# Designing a minibinder against a bacterial acyl-CoA thioesterase

The target, a bacterial acyl-CoA thioesterase: MASEKQRETRRAEPLETFEVVFPQDLNPMHTMFGGAVVALMDKAAGIVVSRWARRPAVTASIDAIQFLTPLRQGQMVQISAHVVYVGKSSCMARVQVWGNDISSGDRHFCCEGYFTMVTMDANFRPVGLPLIPVESDEEKTQWEYARQIKQAMLERRDRARRMEEE

The starting 70-residue minibinder: SYDPDYEIESEEKDGESRLRIRIKNYSSALLQKKKIKYEQNGYIYEYDLNVYRDKDGDLIVLFSVRVRKA

Structure prediction before any mutation:
Amino acid sequence: MASEKQRETRRAEPLETFEVVFPQDLNPMHTMFGGAVVALMDKAAGIVVSRWARRPAVTASIDAIQFLTPLRQGQMVQISAHVVYVGKSSCMARVQVWGNDISSGDRHFCCEGYFTMVTMDANFRPVGLPLIPVESDEEKTQWEYARQIKQAMLERRDRARRMEEE
Amino acid sequence: SYDPDYEIESEEKDGESRLRIRIKNYSSALLQKKKIKYEQNGYIYEYDLNVYRDKDGDLIVLFSVRVRKA
């Protein structure tokens, strides 16, 4: 049966958040543990999606993270998150991280990652999502890249399920 | 598609290091005010992070650290 109702299109505003590198998140080389960086990214992904969807969101997968430059003690962390792809009941947020040197003011790119988020109703059941506008060439390129990441994630999930059932 | 304009200043004075970032052409941010204090190796570190909008609507990020002997 064809859908009786067209999905709403709603612009997802990007989110900037800022953090201080805490001593407890540092390894012996005084750089931030990768897992601690991912925790900050996950929080930002959750906020940007839940604000846009007006629903709580949970992380289904985290993909394509490469740590290019470490975050060091004394730096301020800048985290940018925005929704780049929407499926039927899941979406994907691109999250980027920079470190800011307090002494020089220089900003350097640390990493980025793609967070697949599922939105929930009050009973923790997945709910459908609005669409986002995709208009610029950059937005279209990001959509297609995110779609490829989602396809790879689905293939990994299917393999894991087959192994579990054996 | 997301490329805000940044103006960055840094300063060190009287045992305090400060970073001020002004971001223009900005639609959304989490506004923040945090103070963090910890002691390490006989020194006290006090971090201050303040993220707010000024009267012109620009996002202002102030980050400072002060170090003193415990």

All structures and effects on binding here are computed predictions, untested by experiment.

## The binder's N-terminus and sheet face

The first mutant combined four binder replacements: Ser1 to Asn, Tyr2 to Asn, Ser17 to Asp and Tyr38 to Leu. On the target, Ser1 had grazed Ser136, Glu138 and Glu139, Tyr2 had contacted Pro14 and Glu16, and Ser17 had rested on Ile102. Tyr38 had packed against Pro23 and hydrogen-bonded to Gln73.

The modelled interface held steady, so the starting sequence remained the working design. Neither asparagine found a lasting partner, while Asp17 and Leu38 kept the old packing. The lost contacts appeared dispensable.

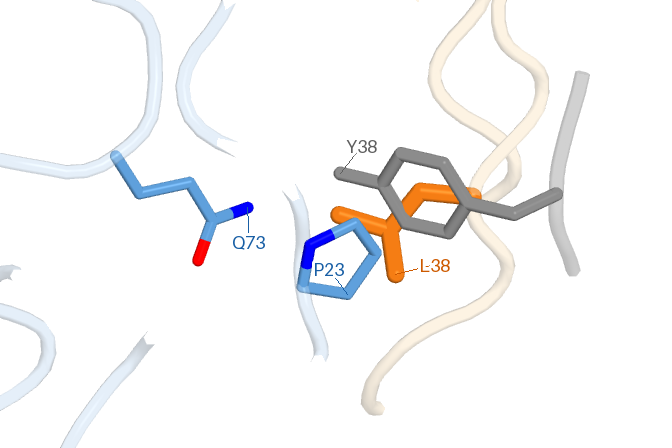
Binder Tyr38 to Leu beside target Pro23 and Gln73, with the old side chain grey, the new one orange and target residues blue. Each close-up shows one of several predicted models, with close polar atoms joined by dashes; the description keeps to bonds found in a majority of the models.

Next came Glu12 to Tyr, Leu19 to Tyr, Tyr47 to Phe and Phe63 to Ile. Glu12 had brushed the target's Ser103, Leu19 had touched Ile102 and Tyr47 had touched Val20, while Phe63 had spanned Val20, Gln75, Met76 and Ile102.

The modelled interface deteriorated, and no reliable binding arrangement emerged. Losing the broad Phe63 ring was a plausible cause, but the four effects could not be separated.

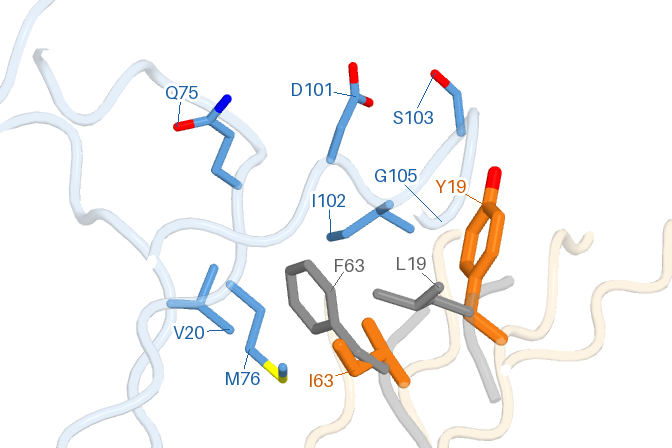
Binder Phe63 to Ile and Leu19 to Tyr, near target Val20, Gln75, Met76 and Ile102.

Another mutant joined Tyr2 to Asn with Ile36 to Trp, Gln40 to Lys and Leu59 to Met. Tyr2 had lain against the target's Pro14 and Glu16, Ile36 against Val20 and Phe22, and Leu59 against Phe18. Gln40 had hydrogen-bonded to Gln73.

The modelled interface was essentially unchanged. Trp36 and Met59 preserved the packing, with Met59 also reaching Glu16, while Asn2 and Lys40 made only glancing contact. Larger or longer nonpolar groups seemed tolerable at 36 and 59.

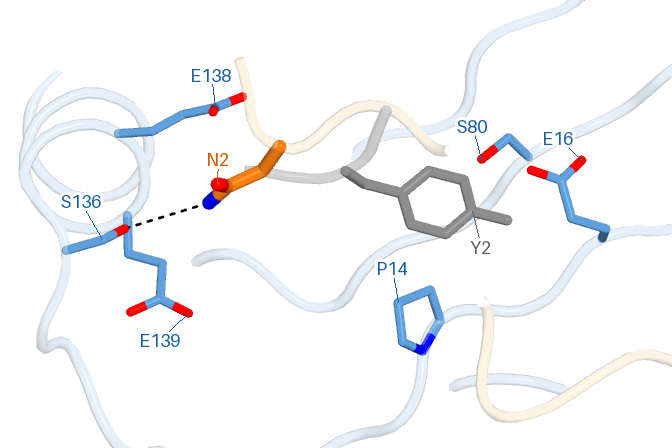
Binder Tyr2 to Asn, with target Pro14, Glu16, Glu138 and Glu139.

## Along the target's Leu15 to Pro23 stretch

Ser28 to Gly removed a hydroxyl from the binder's third strand, where the serine had hydrogen-bonded to the backbone of target Pro14. This left the modelled interface about level. The glycine backbone bonded to the target's Arg51, perhaps offsetting the loss.

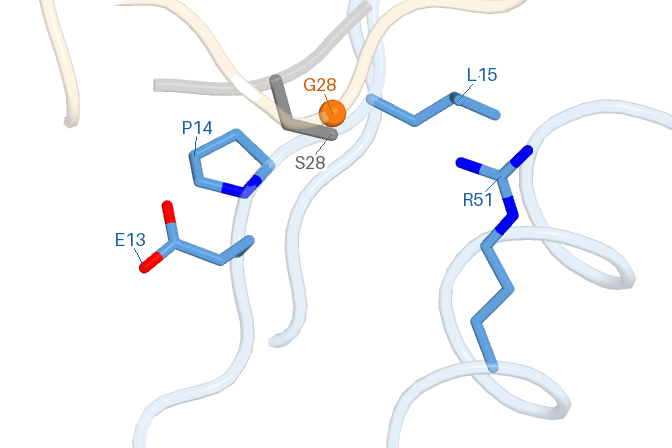
Binder Ser28 to Gly, with target Pro14, Leu15 and Arg51.

Gln32 to Met replaced a fourth-strand residue that had packed on target Phe18 and hydrogen-bonded to its backbone. The modelled interface neither improved nor deteriorated. Methionine only skimmed Phe18 and Glu19, suggesting that the glutamine's bond contributed little.

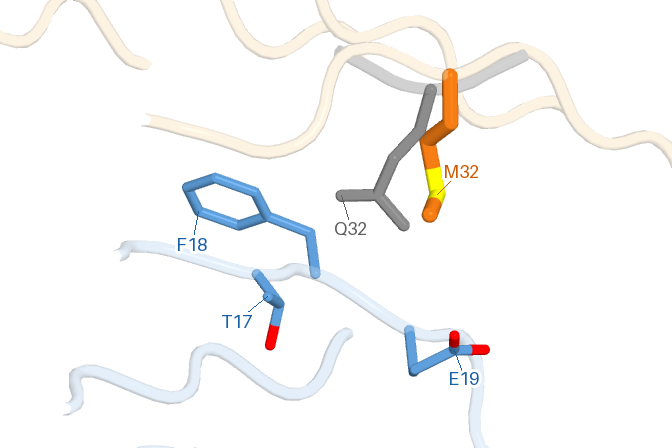
Binder Gln32 to Met beside target Thr17, Phe18 and Glu19.

Further along that strand, Tyr38 to Ser removed the ring that had met the target's Pro23 and Gln73. Little changed in the modelled interface. Serine still touched Pro23, and binder Leu49 picked up target Met76. As with Leu38, the Gln73 hydrogen bond seemed optional.

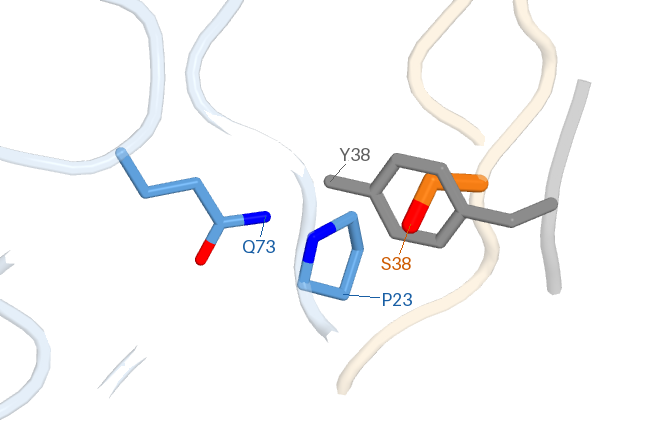
Binder Tyr38 to Ser, with target Pro23 and Gln73.

## Around the target's Ile102 loop

One mutant carried Ser17 to Asn, Arg18 to Lys, Leu19 to Phe and Tyr47 to Phe. The first three old residues had touched target Ile102, Arg18 only faintly, and Tyr47 had rested on Val20.

The modelled interface stayed much as it was. Asn17 kept Ile102, Lys18 had no steady partner, Phe19 shifted to Gly105 and Phe47 added Gly74. Elsewhere, binder Leu49 gained Met76, Ser10 lost its bond to Ser103, and Phe63 lost Val20 and Gln75. Gains and losses may have cancelled.

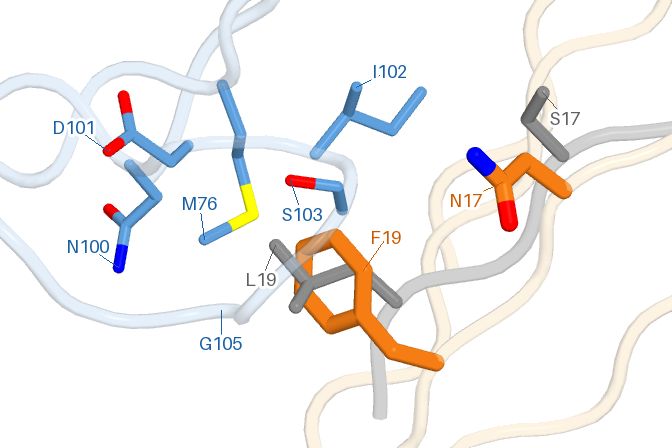
Binder Leu19 to Phe and Ser17 to Asn, near target Ile102, Ser103 and Gly105.

Ser10 to His altered a first-strand residue that had hydrogen-bonded to the backbone of target Ser103. No real change in the modelled interface followed. Histidine kept that bond and also engaged Ser104, but binder Leu19 lost Ile102, possibly an even trade.

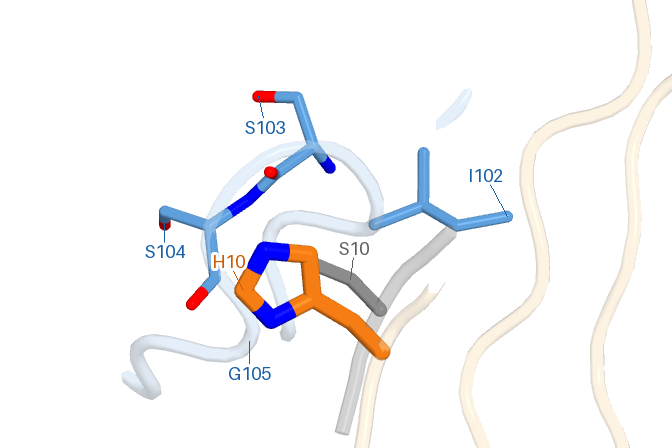
Binder Ser10 to His beside target Ser103, Ser104 and Gly105.

## Across the target's strands and out to Pro23

Ile23 to Gln made a second-strand position polar, where isoleucine had only brushed the target's Phe18 and Gln78. The modelled interface was comparable. Glutamine made no stable contact, but there had probably been little to lose.

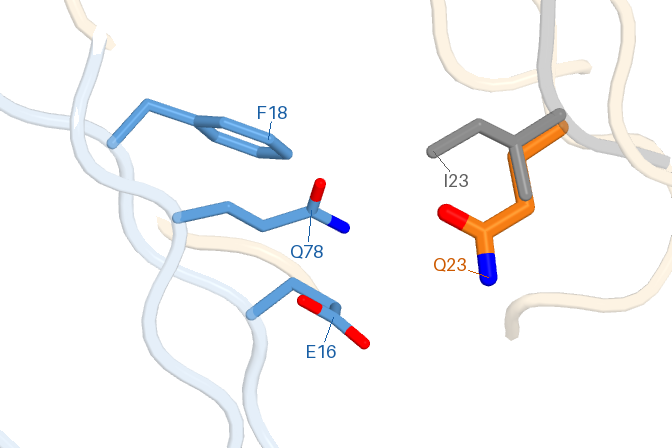
Binder Ile23 to Gln, with target Glu16, Phe18 and Gln78.

Leu30 to Met changed a residue that had packed on target Leu15 and Thr17 while pairing backbones with Glu16. The modelled interface held its level. Methionine kept the pairing and Thr17 but exchanged Leu15 for Ile47, apparently one nonpolar contact for another.

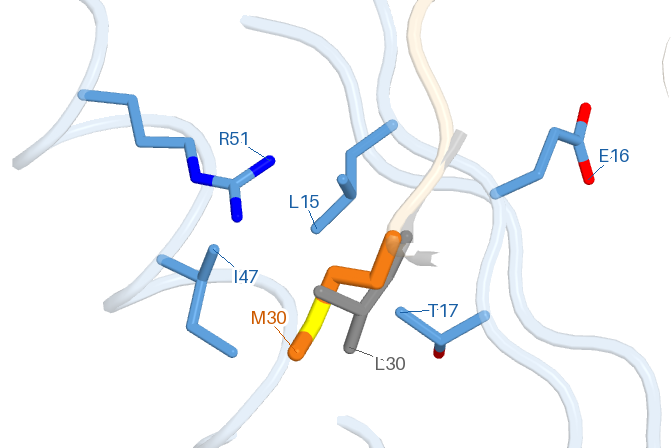
Binder Leu30 to Met among target Leu15, Thr17 and Ile47.

Gln40 to Tyr put a ring on the fourth strand, in place of an amide that had hydrogen-bonded to target Gln73. The modelled interface improved, and this mutant became the working design.

Tyr40 packed against the target's Pro23 and Gln24. Aromatic rings sit well against proline, which may explain why tyrosine helped when the mutant containing Lys40 had not. Contacts also shifted elsewhere: binder Ile8, Leu19 and Ile23 gained Arg107, Met76 and Phe18 respectively, while Ile36 lost Val20 and Tyr38 lost its Gln73 bond.

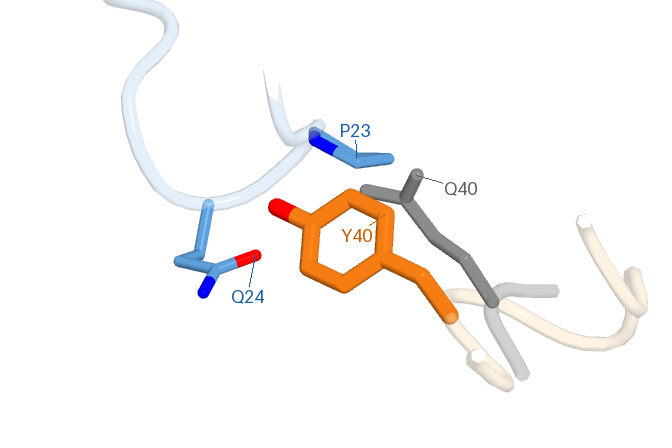
Binder Gln40 to Tyr beside target Pro23 and Gln24, with the old binder laid onto the new pose.

Tyr6 to Thr shortened a first-strand side chain that had both packed on and hydrogen-bonded to the target's Gln78 and Arg107. The modelled interface deteriorated sharply, and the working design kept its tyrosine.

Threonine made no lasting contact, and the recent gains at binder Ile8, Leu19 and Ile23 vanished. Although it also has a hydroxyl, threonine probably lacked the reach and flat surface needed to anchor this side of the sheet.

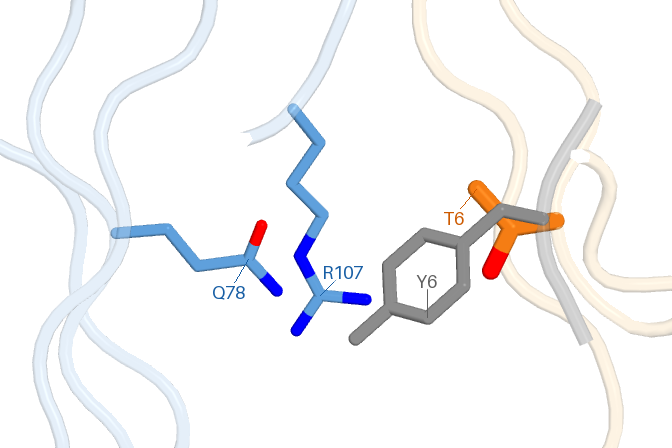
Binder Tyr6 to Thr, with target Gln78 and Arg107.

## The target's Arg51, Glu19 and neighbouring surfaces

The next mutant combined Asp3 to Tyr, Ser27 to Lys, Ser28 to Asp and Lys34 to Arg. Asp3 had lacked a steady partner, and Ser27 had rested on the target's Glu13 and Pro14. Ser28 had hydrogen-bonded to the Pro14 and Glu16 backbones, and Lys34 had formed a salt bridge with Glu19.

The modelled interface improved, and all four replacements entered the working design. Tyr3 grazed Glu138, while Lys27 and Arg34 kept their predecessors' partners. Asp28 retained the backbone pairing, packed on Leu15 and formed a salt bridge with Arg51. That charge pair was a likely contributor, though this mutant alone could not assign credit.

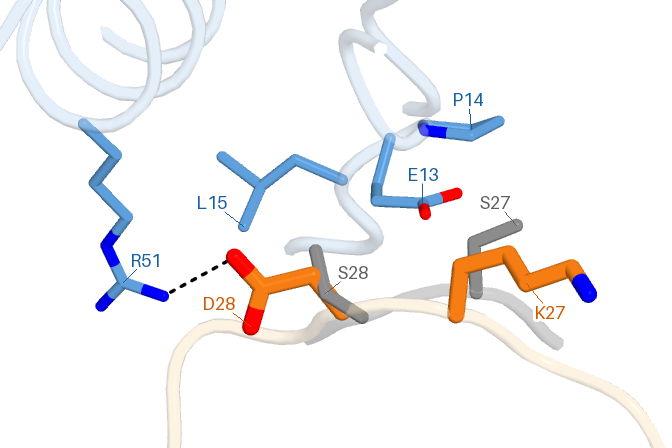
Binder Ser28 to Asp and Ser27 to Lys, with target Glu13, Pro14, Leu15 and Arg51.

Asp28 to Ser then reversed just one of those replacements, at the residue touching target Leu15 and Arg51. The modelled interface deteriorated, so Asp28 stayed. Serine preserved the backbone pairing but lost both of those partners, and new contacts from binder Ser1 to Glu138 and Tyr3 to Trp98 did not compensate. The result supported a role for negative charge facing Arg51.

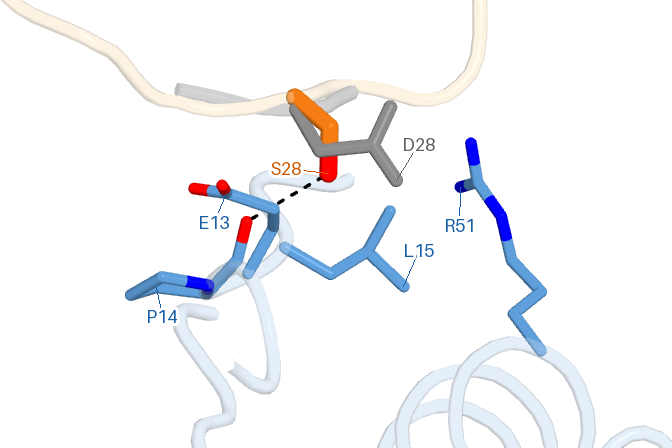
Binder Asp28 to Ser, with target Pro14, Leu15 and Arg51.

Val61 to Met lengthened a sixth-strand side chain packed against the target's Phe18 and Met76. Deterioration of the modelled interface followed, and valine was retained. Methionine touched the same pair, but binder Leu59 lost Phe18, hinting that the longer chain crowded an already filled patch.

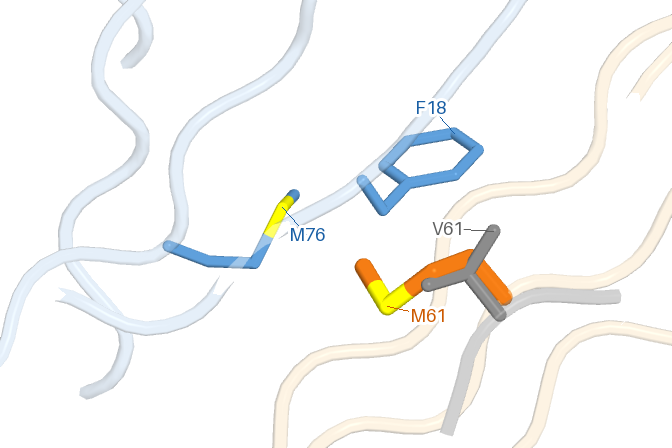
Binder Val61 to Met against target Phe18 and Met76.

Arg34 to Glu reversed the charge of the residue bridging to target Glu19. The modelled interface deteriorated greatly, and the replacement was dropped. Glu34 had no stable partner. Lysine and arginine had both made the salt bridge, whereas a carboxylate was probably repelled.

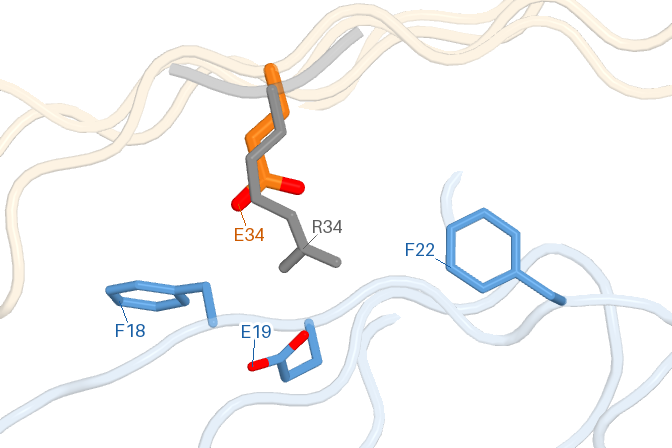
Binder Arg34 to Glu, with target Phe18, Glu19 and Phe22.

Leu30 to Ile moved the branch point of a residue that, in the working design, packed only on target Thr17 and paired backbones with Glu16. The modelled interface improved, and isoleucine was kept. It preserved the pairing and touched Leu15, Thr17 and Ile47 together, which neither leucine nor methionine had done. Its branching near the backbone, well suited to strands, may also have helped.

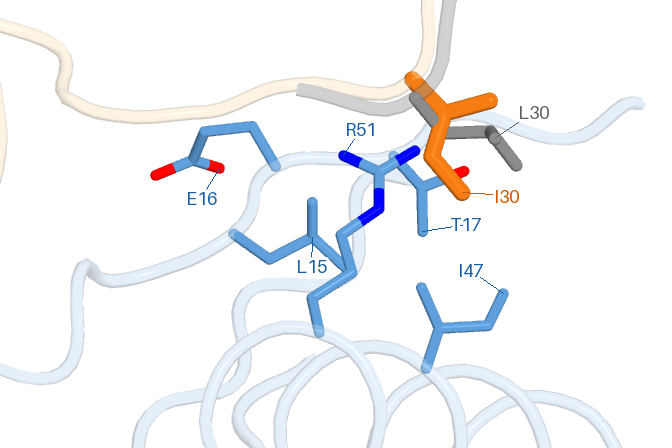
Binder Leu30 to Ile among target Leu15, Thr17 and Ile47.

## The whole interface

The best design carried Tyr3, Lys27, Asp28, Ile30, Arg34 and Tyr40, and its confidently modelled interface was greatly improved over the start.

Its sequence: SYYPDYEIESEEKDGESRLRIRIKNYKDAILQKRKIKYEYNGYIYEYDLNVYRDKDGDLIVLFSVRVRKA

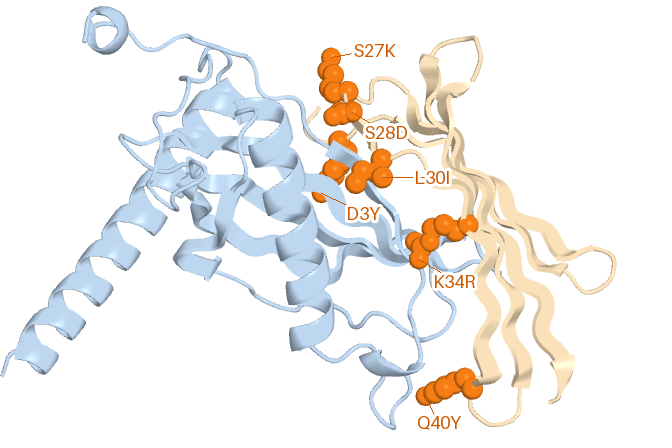
The final complex, with the target pale blue, the binder pale orange and side chains differing from the start as orange spheres.

For this target, the predictions favoured a binder strand pairing with the backbone at Pro14 and Glu16, with isoleucine at binder position 30 covering Leu15, Thr17 and Ile47. They favoured matched charges on either side: aspartate at 28 facing the target's Arg51, and a positive residue at 34 facing Glu19. Tyrosines suited both flanks, at 6 against target Gln78 and Arg107 and at 40 against Pro23.

Between them, the predictions favoured compact valine at binder position 61 on the target's Phe18 and Met76. Binder Phe63 also looked worth keeping, although it was never replaced alone. Positions 2, 10, 23, 32 and 38 appeared forgiving in the starting design. The replacements predicted to weaken binding, and so best avoided, were a short side chain at 6, an acid at 34, loss of the acid at 28 and a longer chain at 61.